# Substitutions in a nanobody modelled against MoaE

The target was the molybdenum cofactor biosynthesis protein MoaE from Enterococcus.

Target sequence: MANIRLQKEPIDIATESDRLRSPFVGGIVTFSGTVREWTGDQQTAAIDYTAYEGMAQKEMQRLVEEIQTKQLSITLIHRIGRLQPMETAVFIGVAAPHRQAAFVACEYIIDRLKERVPIWKKEIAPNLAQEDI

Starting nanobody (numbered sequentially along the chain): QVQLQESGGGLVQAGGSLRLSCAASGSNISRRFIGWYRQAPGKEREQVAGIFKKVLTDYADSVKGRFTISRDNDTVYLQMNSLKPEDTAVYYCAARGPSPERGGPVEYYWGQGTQVTVSS

Predicted starting complex, target first:
């Protein structure tokens, strides 16, 4: 079972995490990729995420299919549009009977997502002129 | 290129055991889900078991508790215990994705198959 999508709206992490619960699940591993405001002394005011949405959806589904089994429930959501610092850009949740499979599958998904899926980001710098007002 | 070679098939009495081996080689073998599949005469090929790394396993309901998949480096094993006549089939090893082509279905690379025959 898998729940895989691109989404413009903020991700409701509490709801998505709760949906992974079942009587057969003994381990849930989640990953949230968030927007950092500070990288060293560089400030990021926002990040614009764009995608080739049709291909991105197919690639997200494909990478999950590569490790999907009957014992795994998987959620993979990536945001598109403009995100503010501390917002979640990507949420991955993996539920399994035991934690080891959940960790292995979650790691596979995030690593392949970063390698293969046509989603791009553009960092938006602060407008320092507005601070003089 | 991915290459897979099965071994260990044969004739066995009902209630007996066999151990199949799949020697896998090629690009990204450690990052591939590898499975055992079987096809009996007149039936569609079905997944019997699968493994990713050493811990992510999957089994068909018909073999749970009797078959065990395991992995040692690039060799994947299927231990088959309490064999029944309905387990008679050609058994195939296959590796699935990743594939070099974007947007396509998950790719499978198949071995040649090994016959398992379980007599009453």
């Amino acid at each position: 079972m898998a729940n895989i999508r691109l989404q413009k709206e903020p991700i409701d992490i509490a709801t998505e995490s709760d949906r992974l619960r079942s009587p057969f699940v003994g381990g849930i591993v989640t990953f949230s990729g968030t927007v950092r405001e500070w990288t060293g002394d560089q400030q990021t005011a926002a990040i614009d995420y764009t995608a080739y949405e049709g291909m991105a959806q197919k690639e997200m589904q494909r990478l999950v299919e590569e490790i999907q089994t009957k014992q795994l429930s998987i959620t993979l959501i990536h945001r598109i549009g403009r995100l503010q610092p501390m917002e979640t850009a990507v949420f991955i949740g993996v539920a399994a009977p035991h934690r080891q499979a959940a960790f292995v599958a979650c790691e596979y998904i995030i690593d392949r997502l970063k390698e293969r899926v046509p989603i791009w980001k553009k960092e938006i710098a602060p407008n320092l002129a507005q601070e003089d007002i | 290129q991915v290459q897979l070679q099965e071994s260990g098939g044969g004739l066995v009495q009902a209630g007996g055991s066999l151990r199949l081996s799949c020697a896998a080689s090629g690009s990204n073998i450690s990052r591939r889900f590898i499975g055992w599949y079987r096809q009996a005469p007149g039936k569609e090929r079905e997944q019997v078991a699968g493994i990713f790394k050493k811990v992510l396993t999957d089994y068909a309901d018909s073999v749970k508790g009797r078959f065990t998949i395991s992995r040692d480096n690039d060799t994947v094993y299927l231990q088959m215990n309490s064999l029944k006549p309905e387990d008679t089939a050609v058994y195939y090893c296959a590796a699935r994705g990743p594939s070099p082509e974007r947007g396509g279905p998950v790719e499978y690379y198949w071995g040649q198959g090994t016959q398992v025959t379980v007599s009453s």

All structures and binding outcomes here were computed, not measured.

## Gly103Thr

According to the prediction, Gly103Thr made the binder no better or worse at holding the target. In CDR3, the glycine backbone had hydrogen-bonded to the target's Glu59, whereas threonine only grazed Glu59 and Arg62. New packing elsewhere, including binder Pro98 against target Glu66, may have compensated. The starting sequence remained the working design.

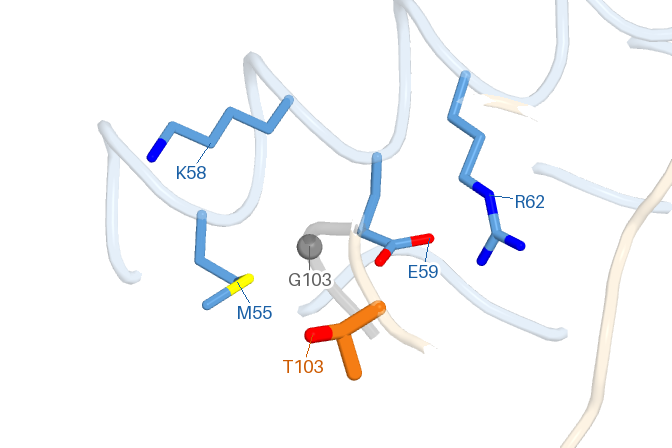
Gly103Thr, with the old side chain gray, the new one orange and the target's Met55, Lys58, Glu59 and Arg62 blue. Only one of the repeated predictions is pictured each time, with dashes for its possible hydrogen bonds; only those that persist from model to model count as bonds in the text.

## Phe33Tyr and Pro105Ile

Phe33Tyr with Pro105Ile probably bound far more loosely than the working design. Phe33 in CDR1 had packed against the target's Thr69, and Pro105 in CDR3 had brushed its Arg62. The variant could not be placed reliably, so the added hydroxyl and the loss of proline's rigidity both remained suspects. It was dropped.

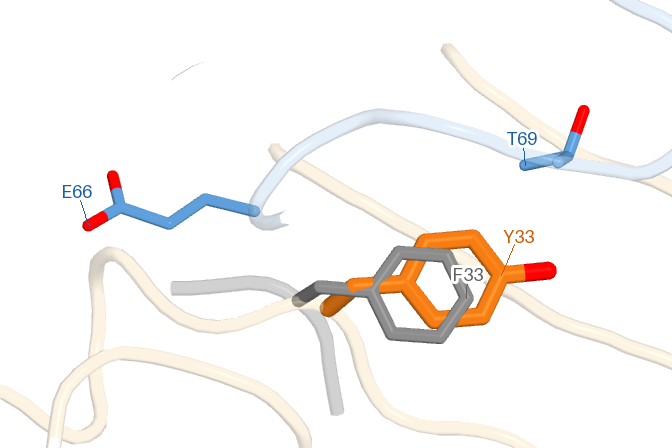
Phe33Tyr beside the target's Glu66 and Thr69.

## Lys54Thr and Asp58Ser

With Lys54Thr and Asp58Ser in place, predicted binding was stronger. Position 54 in CDR2 made no lasting contact as either residue. Nearby, Ser58 kept the aspartate's packing against the target's Thr69 but traded a hydrogen bond to the Lys70 backbone for one to Gln71. A small, neutral hydroxyl may suit this loop, though neither substitution was tested alone. Both entered the working design.

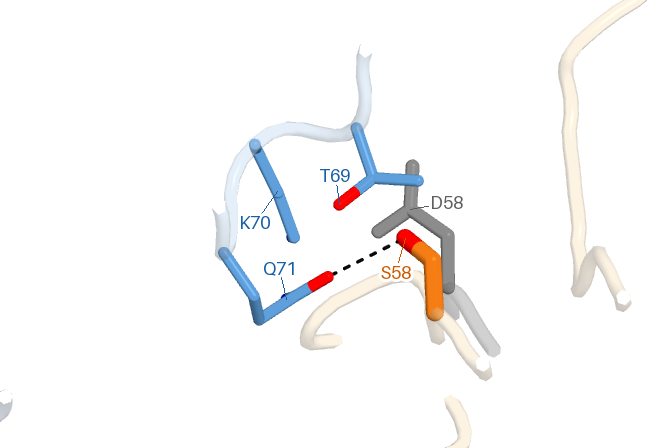
Asp58Ser beside the target's Thr69, Lys70 and Gln71.

## Arg96Trp and Pro105Gln

By the prediction, Arg96Trp with Pro105Gln left the binder much worse at holding the target. Arg96 in CDR3 had hydrogen-bonded to the target backbone at Glu66 and Gln68, an arrangement that a rigid tryptophan would struggle to copy. No trustworthy complex emerged, but Pro105 had also been replaced, so the cause stayed open. The pair was discarded.

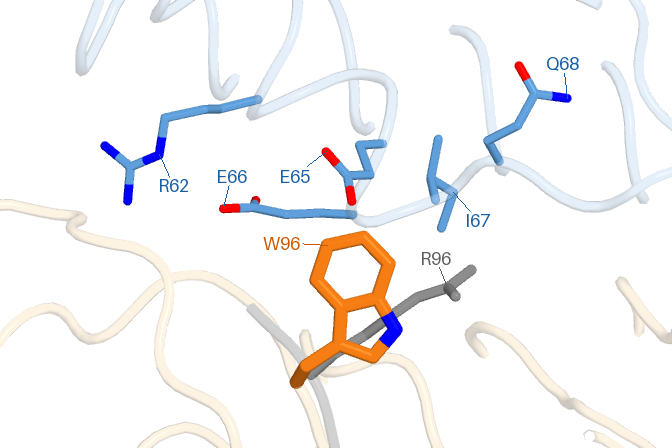
Arg96Trp, overlaid on the earlier pose, near the target's Arg62 and Glu65 through Gln68.

## Gly104Ala and Val106Asn

Gly104Ala with Val106Asn was probably far looser than the working design. In CDR3, the Gly104 backbone had hydrogen-bonded to the target's Arg62, and Val106 had rested against its Glu65 and Glu66. The variant had no dependable binding position. Restricting the backbone or making the valine site polar could each have been responsible, and neither was kept.

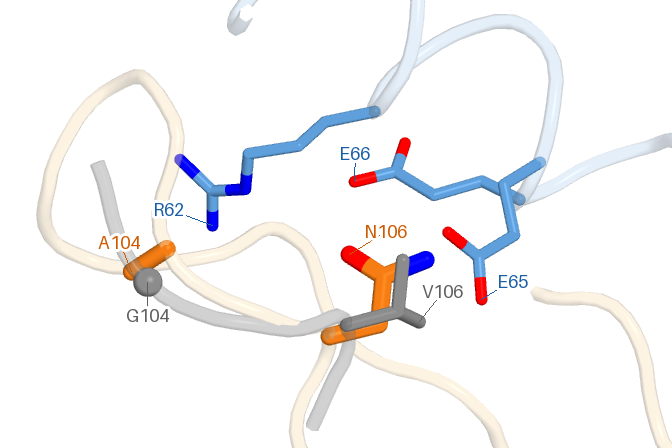
Gly104Ala and Val106Asn, overlaid on the earlier pose, near the target's Arg62, Glu65 and Glu66.

## Gly104Gln

With Gly104Gln alone, predicted binding was much weaker, and the model found no convincing placement. Glycine can adopt backbone angles that other residues resist, and CDR3 may have needed that freedom to bond to the target's Arg62. This reading also fitted the alanine variant. Gly104 stayed.

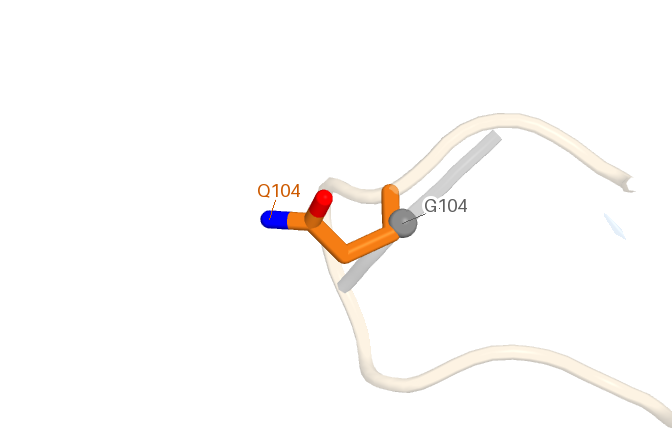
Gly104Gln overlaid on the earlier pose, with no target residue near enough to draw.

## Arg31Asp and Arg102Leu

According to the prediction, Arg31Asp with Arg102Leu made the binder better at holding the target. Arg31 in CDR1 had formed a salt bridge with the target's Glu115 but sat near the like-charged Arg112; Asp31 only brushed Tyr108. In CDR3, Arg102 had made glancing contacts, whereas Leu102 packed against the target's Met55 and Glu59. Relief of repulsion and better nonpolar packing were both plausible contributors. Both substitutions were carried forward.

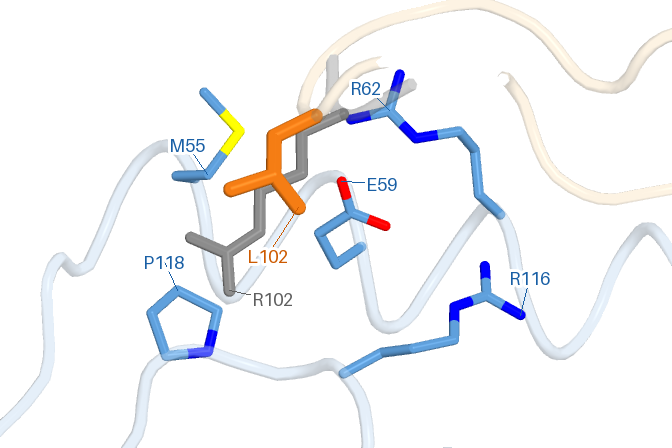
Arg102Leu among the target's Met55, Glu59, Arg62, Arg116 and Pro118.

## Gly97Ser and Leu102Gly

Gly97Ser with Leu102Gly probably loosened binding greatly, and the variant could not be positioned with confidence. Gly97 in CDR3 had only skimmed the target's Glu66, while Leu102 had covered Met55 and Glu59. Removing the leucine side chain was the more obvious explanation, but serine was not cleared. The working design stood.

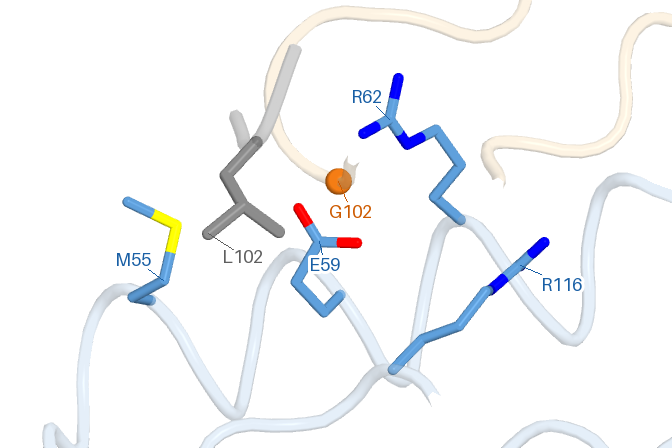
Leu102Gly near the target's Met55, Glu59, Arg62 and Arg116.

## Phe33Leu and Phe52Val

With Phe33Leu and Phe52Val in place, binding was predicted to be far weaker. Phe52 in CDR2 had packed against the target's Ile67, Val104 and Tyr108, and valine no longer reached Ile67. Leu33 left Thr69 for Glu66 and Tyr108. The binder shifted, bringing its Arg96 near the target's like-charged Arg116. The smaller side chains apparently could not fill the space of two rings, and both phenylalanines stayed.

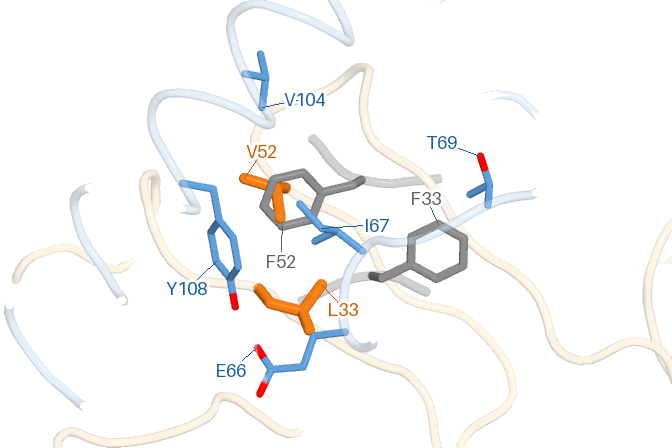
Phe33Leu and Phe52Val near the target's Glu66, Ile67, Thr69, Val104 and Tyr108.

## Arg32Tyr and Ser58Asp

In the prediction, Arg32Tyr with Ser58Asp made the binder worse at holding the target. Position 32 in CDR1 had no steady contact before or after. Asp58 still packed against the target's Thr69 but lacked serine's hydrogen bond to Gln71. That loss may have mattered, although an indirect effect of tyrosine was possible. Neither was adopted.

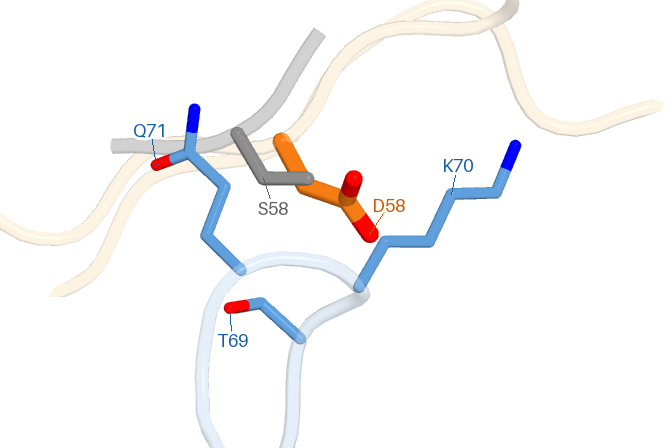
Ser58Asp beside the target's Thr69, Lys70 and Gln71.

## Gly103Pro

Gly103Pro was probably indistinguishable from the working design in binding strength. Proline has no backbone NH to donate, and packing against the target's Glu59 replaced the hydrogen bond to it. Binder Leu102 meanwhile exchanged Glu59 for the target's Arg116. As with threonine, the position seemed to tolerate a trade of contacts. Glycine was retained.

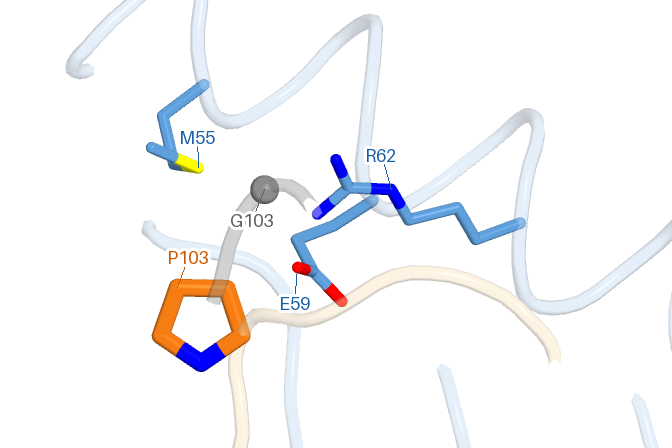
Gly103Pro near the target's Met55, Glu59 and Arg62, with the earlier binder overlaid on the new pose.

## Phe33Leu

With Phe33Leu alone, modelled binding was much weaker. Leucine packed against the target's Ile67 instead of Thr69, and binder Ser58 lost its hydrogen bond to Gln71. The phenyl ring may therefore have helped seat the neighboring CDR2 as well. This substitution sufficed for a large loss without Phe52Val, and it was rejected.

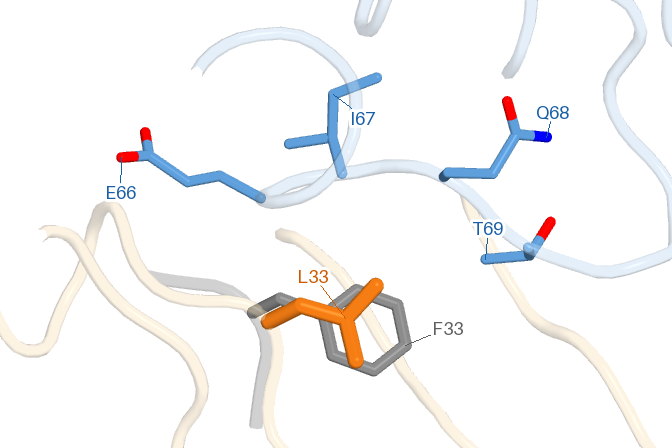
Phe33Leu beside the target's Glu66, Ile67, Gln68 and Thr69.

## Phe52Leu and Pro105Ile

According to the prediction, Phe52Leu with Pro105Ile made the binder far worse at holding the target. No reliable complex was obtained. Leucine might have covered the target's Ile67, Val104 and Tyr108 less fully than the ring had, but Pro105Ile had accompanied a large loss before and could also have explained this one. Both were set aside.

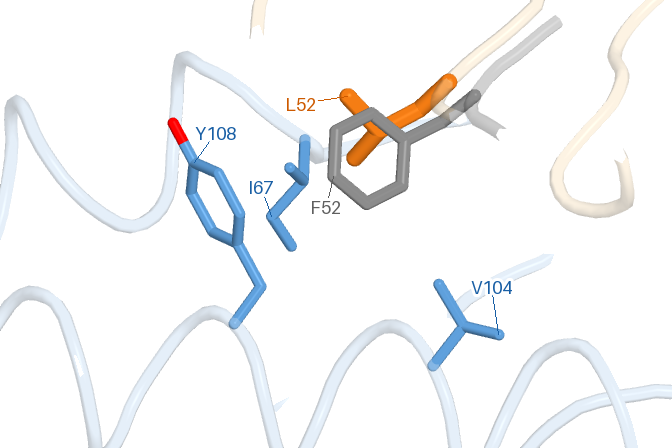
Phe52Leu near the target's Ile67, Val104 and Tyr108.

## Gly97Tyr

Gly97Tyr probably bound far more tightly than the working design. Glycine had grazed the target's Glu66, and tyrosine made no persistent target contact, so the contacts did not explain the gain. One untested possibility was that the ring steadied CDR3 from within the binder. Tyr97 joined the working design.

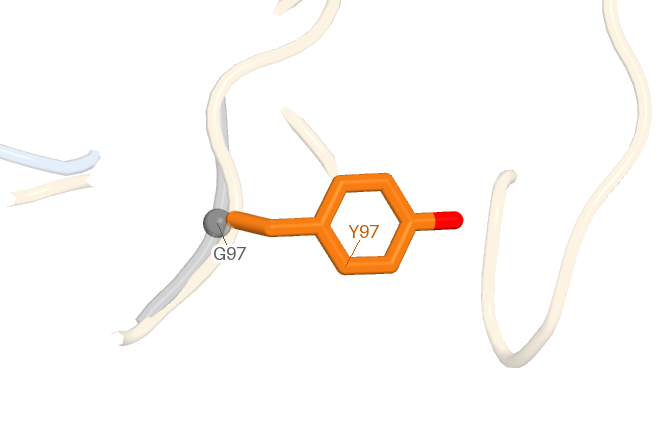
Gly97Tyr, with no target residue near enough to draw.

## Val55His and Leu56Gln

With Val55His and Leu56Gln in place, expected binding was far weaker, and the binder's placement became uncertain. In CDR2, Val55 had packed against the target's Gln100 and Val104, and Leu56 against its Leu72, Ala101, Val104 and Ala105. Polar groups are costly to bury on such a largely nonpolar surface, which probably explained the loss, although their shares were unknown. Neither was kept.

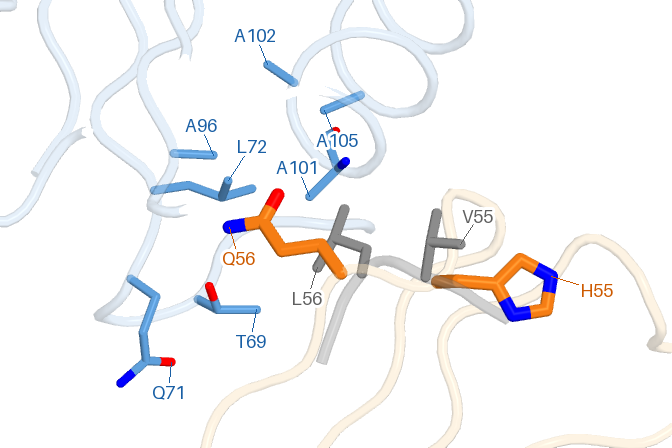
Val55His and Leu56Gln, overlaid on the earlier pose, near target residues including Leu72, Ala101 and Ala105.

## Ser58Asp and Pro98Tyr

By the prediction, Ser58Asp with Pro98Tyr left the binder much worse at holding the target. Asp58 exchanged the hydrogen bond to the target's Gln71 for a salt bridge with Lys70. In CDR3, Tyr98 kept proline's packing against the target's Glu66 and Arg116 and added Arg62. However, binder Arg96 lost its bond to the Gln68 backbone and Gly103 its bond to Arg62, suggesting that the new contacts came with a less favorable loop arrangement. The pair was dropped.

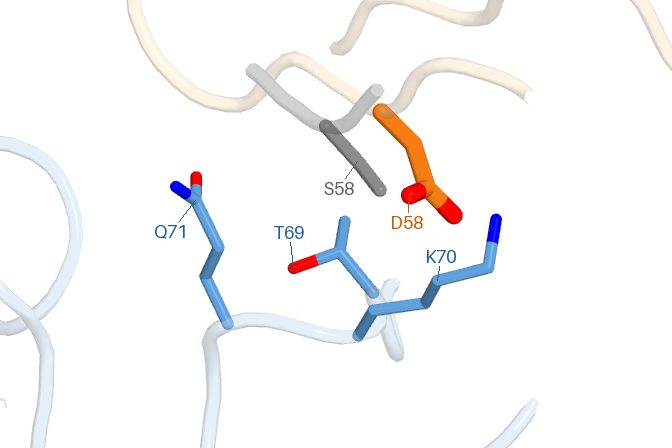
Ser58Asp near the target's Thr69, Lys70 and Gln71.

## Pro98Leu and Pro105Thr

Pro98Leu with Pro105Thr was probably much looser than the working design, and it yielded no credible binding position. Pro98 had packed against the target's Glu66 and Arg116, while Pro105 had only brushed Arg62. Because proline restricts the backbone, removing both may have left CDR3 too flexible. Both prolines stayed.

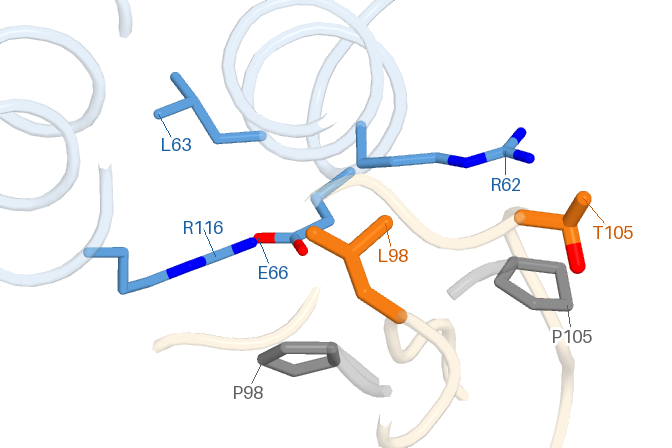
Pro98Leu and Pro105Thr, overlaid on the earlier pose, near the target's Arg62, Leu63, Glu66 and Arg116.

## Ser58Ala and Gly103Asp

With Ser58Ala and Gly103Asp in place, predicted binding was weaker. Ala58 still packed against the target's Thr69 but had no hydroxyl for Gln71. Asp103 formed salt bridges with the target's Lys58 and Arg62 and kept the backbone bond to Arg62, but lost the one to Glu59. Exposed salt bridges compete with water and may not have repaid these losses. Neither substitution was adopted.

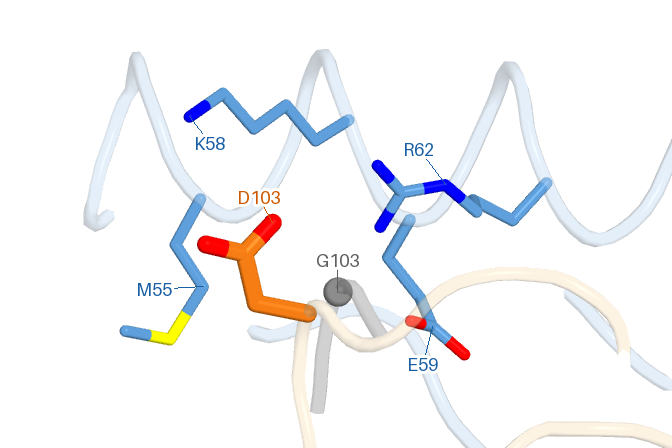
Gly103Asp near the target's Met55, Lys58, Glu59 and Arg62.

## The resulting design

The best design overall carried Arg31Asp, Lys54Thr, Asp58Ser, Gly97Tyr and Arg102Leu. It was predicted to bind far better than the starting nanobody, with a confidently modelled interface.

Final sequence: QVQLQESGGGLVQAGGSLRLSCAASGSNISDRFIGWYRQAPGKEREQVAGIFKTVLTSYADSVKGRFTISRDNDTVYLQMNSLKPEDTAVYYCAARYPSPELGGPVEYYWGQGTQVTVSS

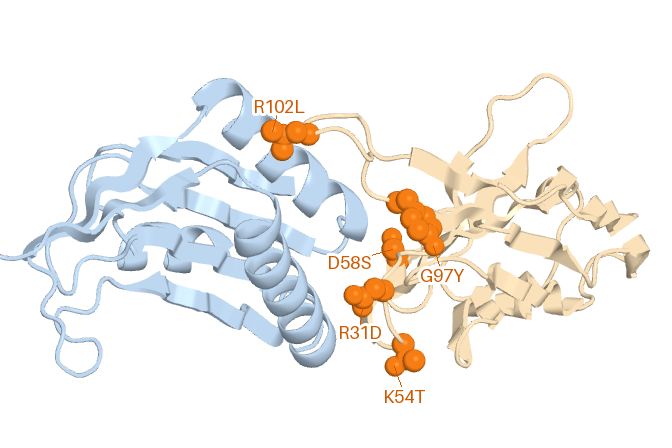
The final complex, with the target pale blue, the binder pale orange and the side chains that differ from the start as orange spheres.

## What the predictions favored against MoaE

The predictions favored nonpolar side chains from CDR2 on the target's hydrophobic patch: Phe52 against Ile67, Val104 and Tyr108, with Val55 and Leu56 covering the adjoining surface around Val104 and Leu72. At the target's Thr69 and Gln71, they favored the ring of binder Phe33 and the small hydroxyl of Ser58. Binder Asp31 formed a salt bridge with the target's Arg112 in the final model, though its benefit was never separated from that of Leu102.

Along the target helix from Met55 to Glu66, CDR3 supplied Arg96 for hydrogen bonds to the backbone, Pro98, Leu102 and Val106 for packing, and Gly104 for a backbone bond to Arg62. Tyr97 was strongly favored without a steady contact, while position 103 tolerated threonine or proline.

The clearest substitutions to avoid were Phe33Leu and Gly104Gln, each very unfavorable alone. Evidence from pairs also argued against shrinking Phe52, making positions 55 and 56 polar, and replacing Ser58, Arg96, Pro98 or Pro105. Extra salt bridges did not by themselves signal better predicted binding.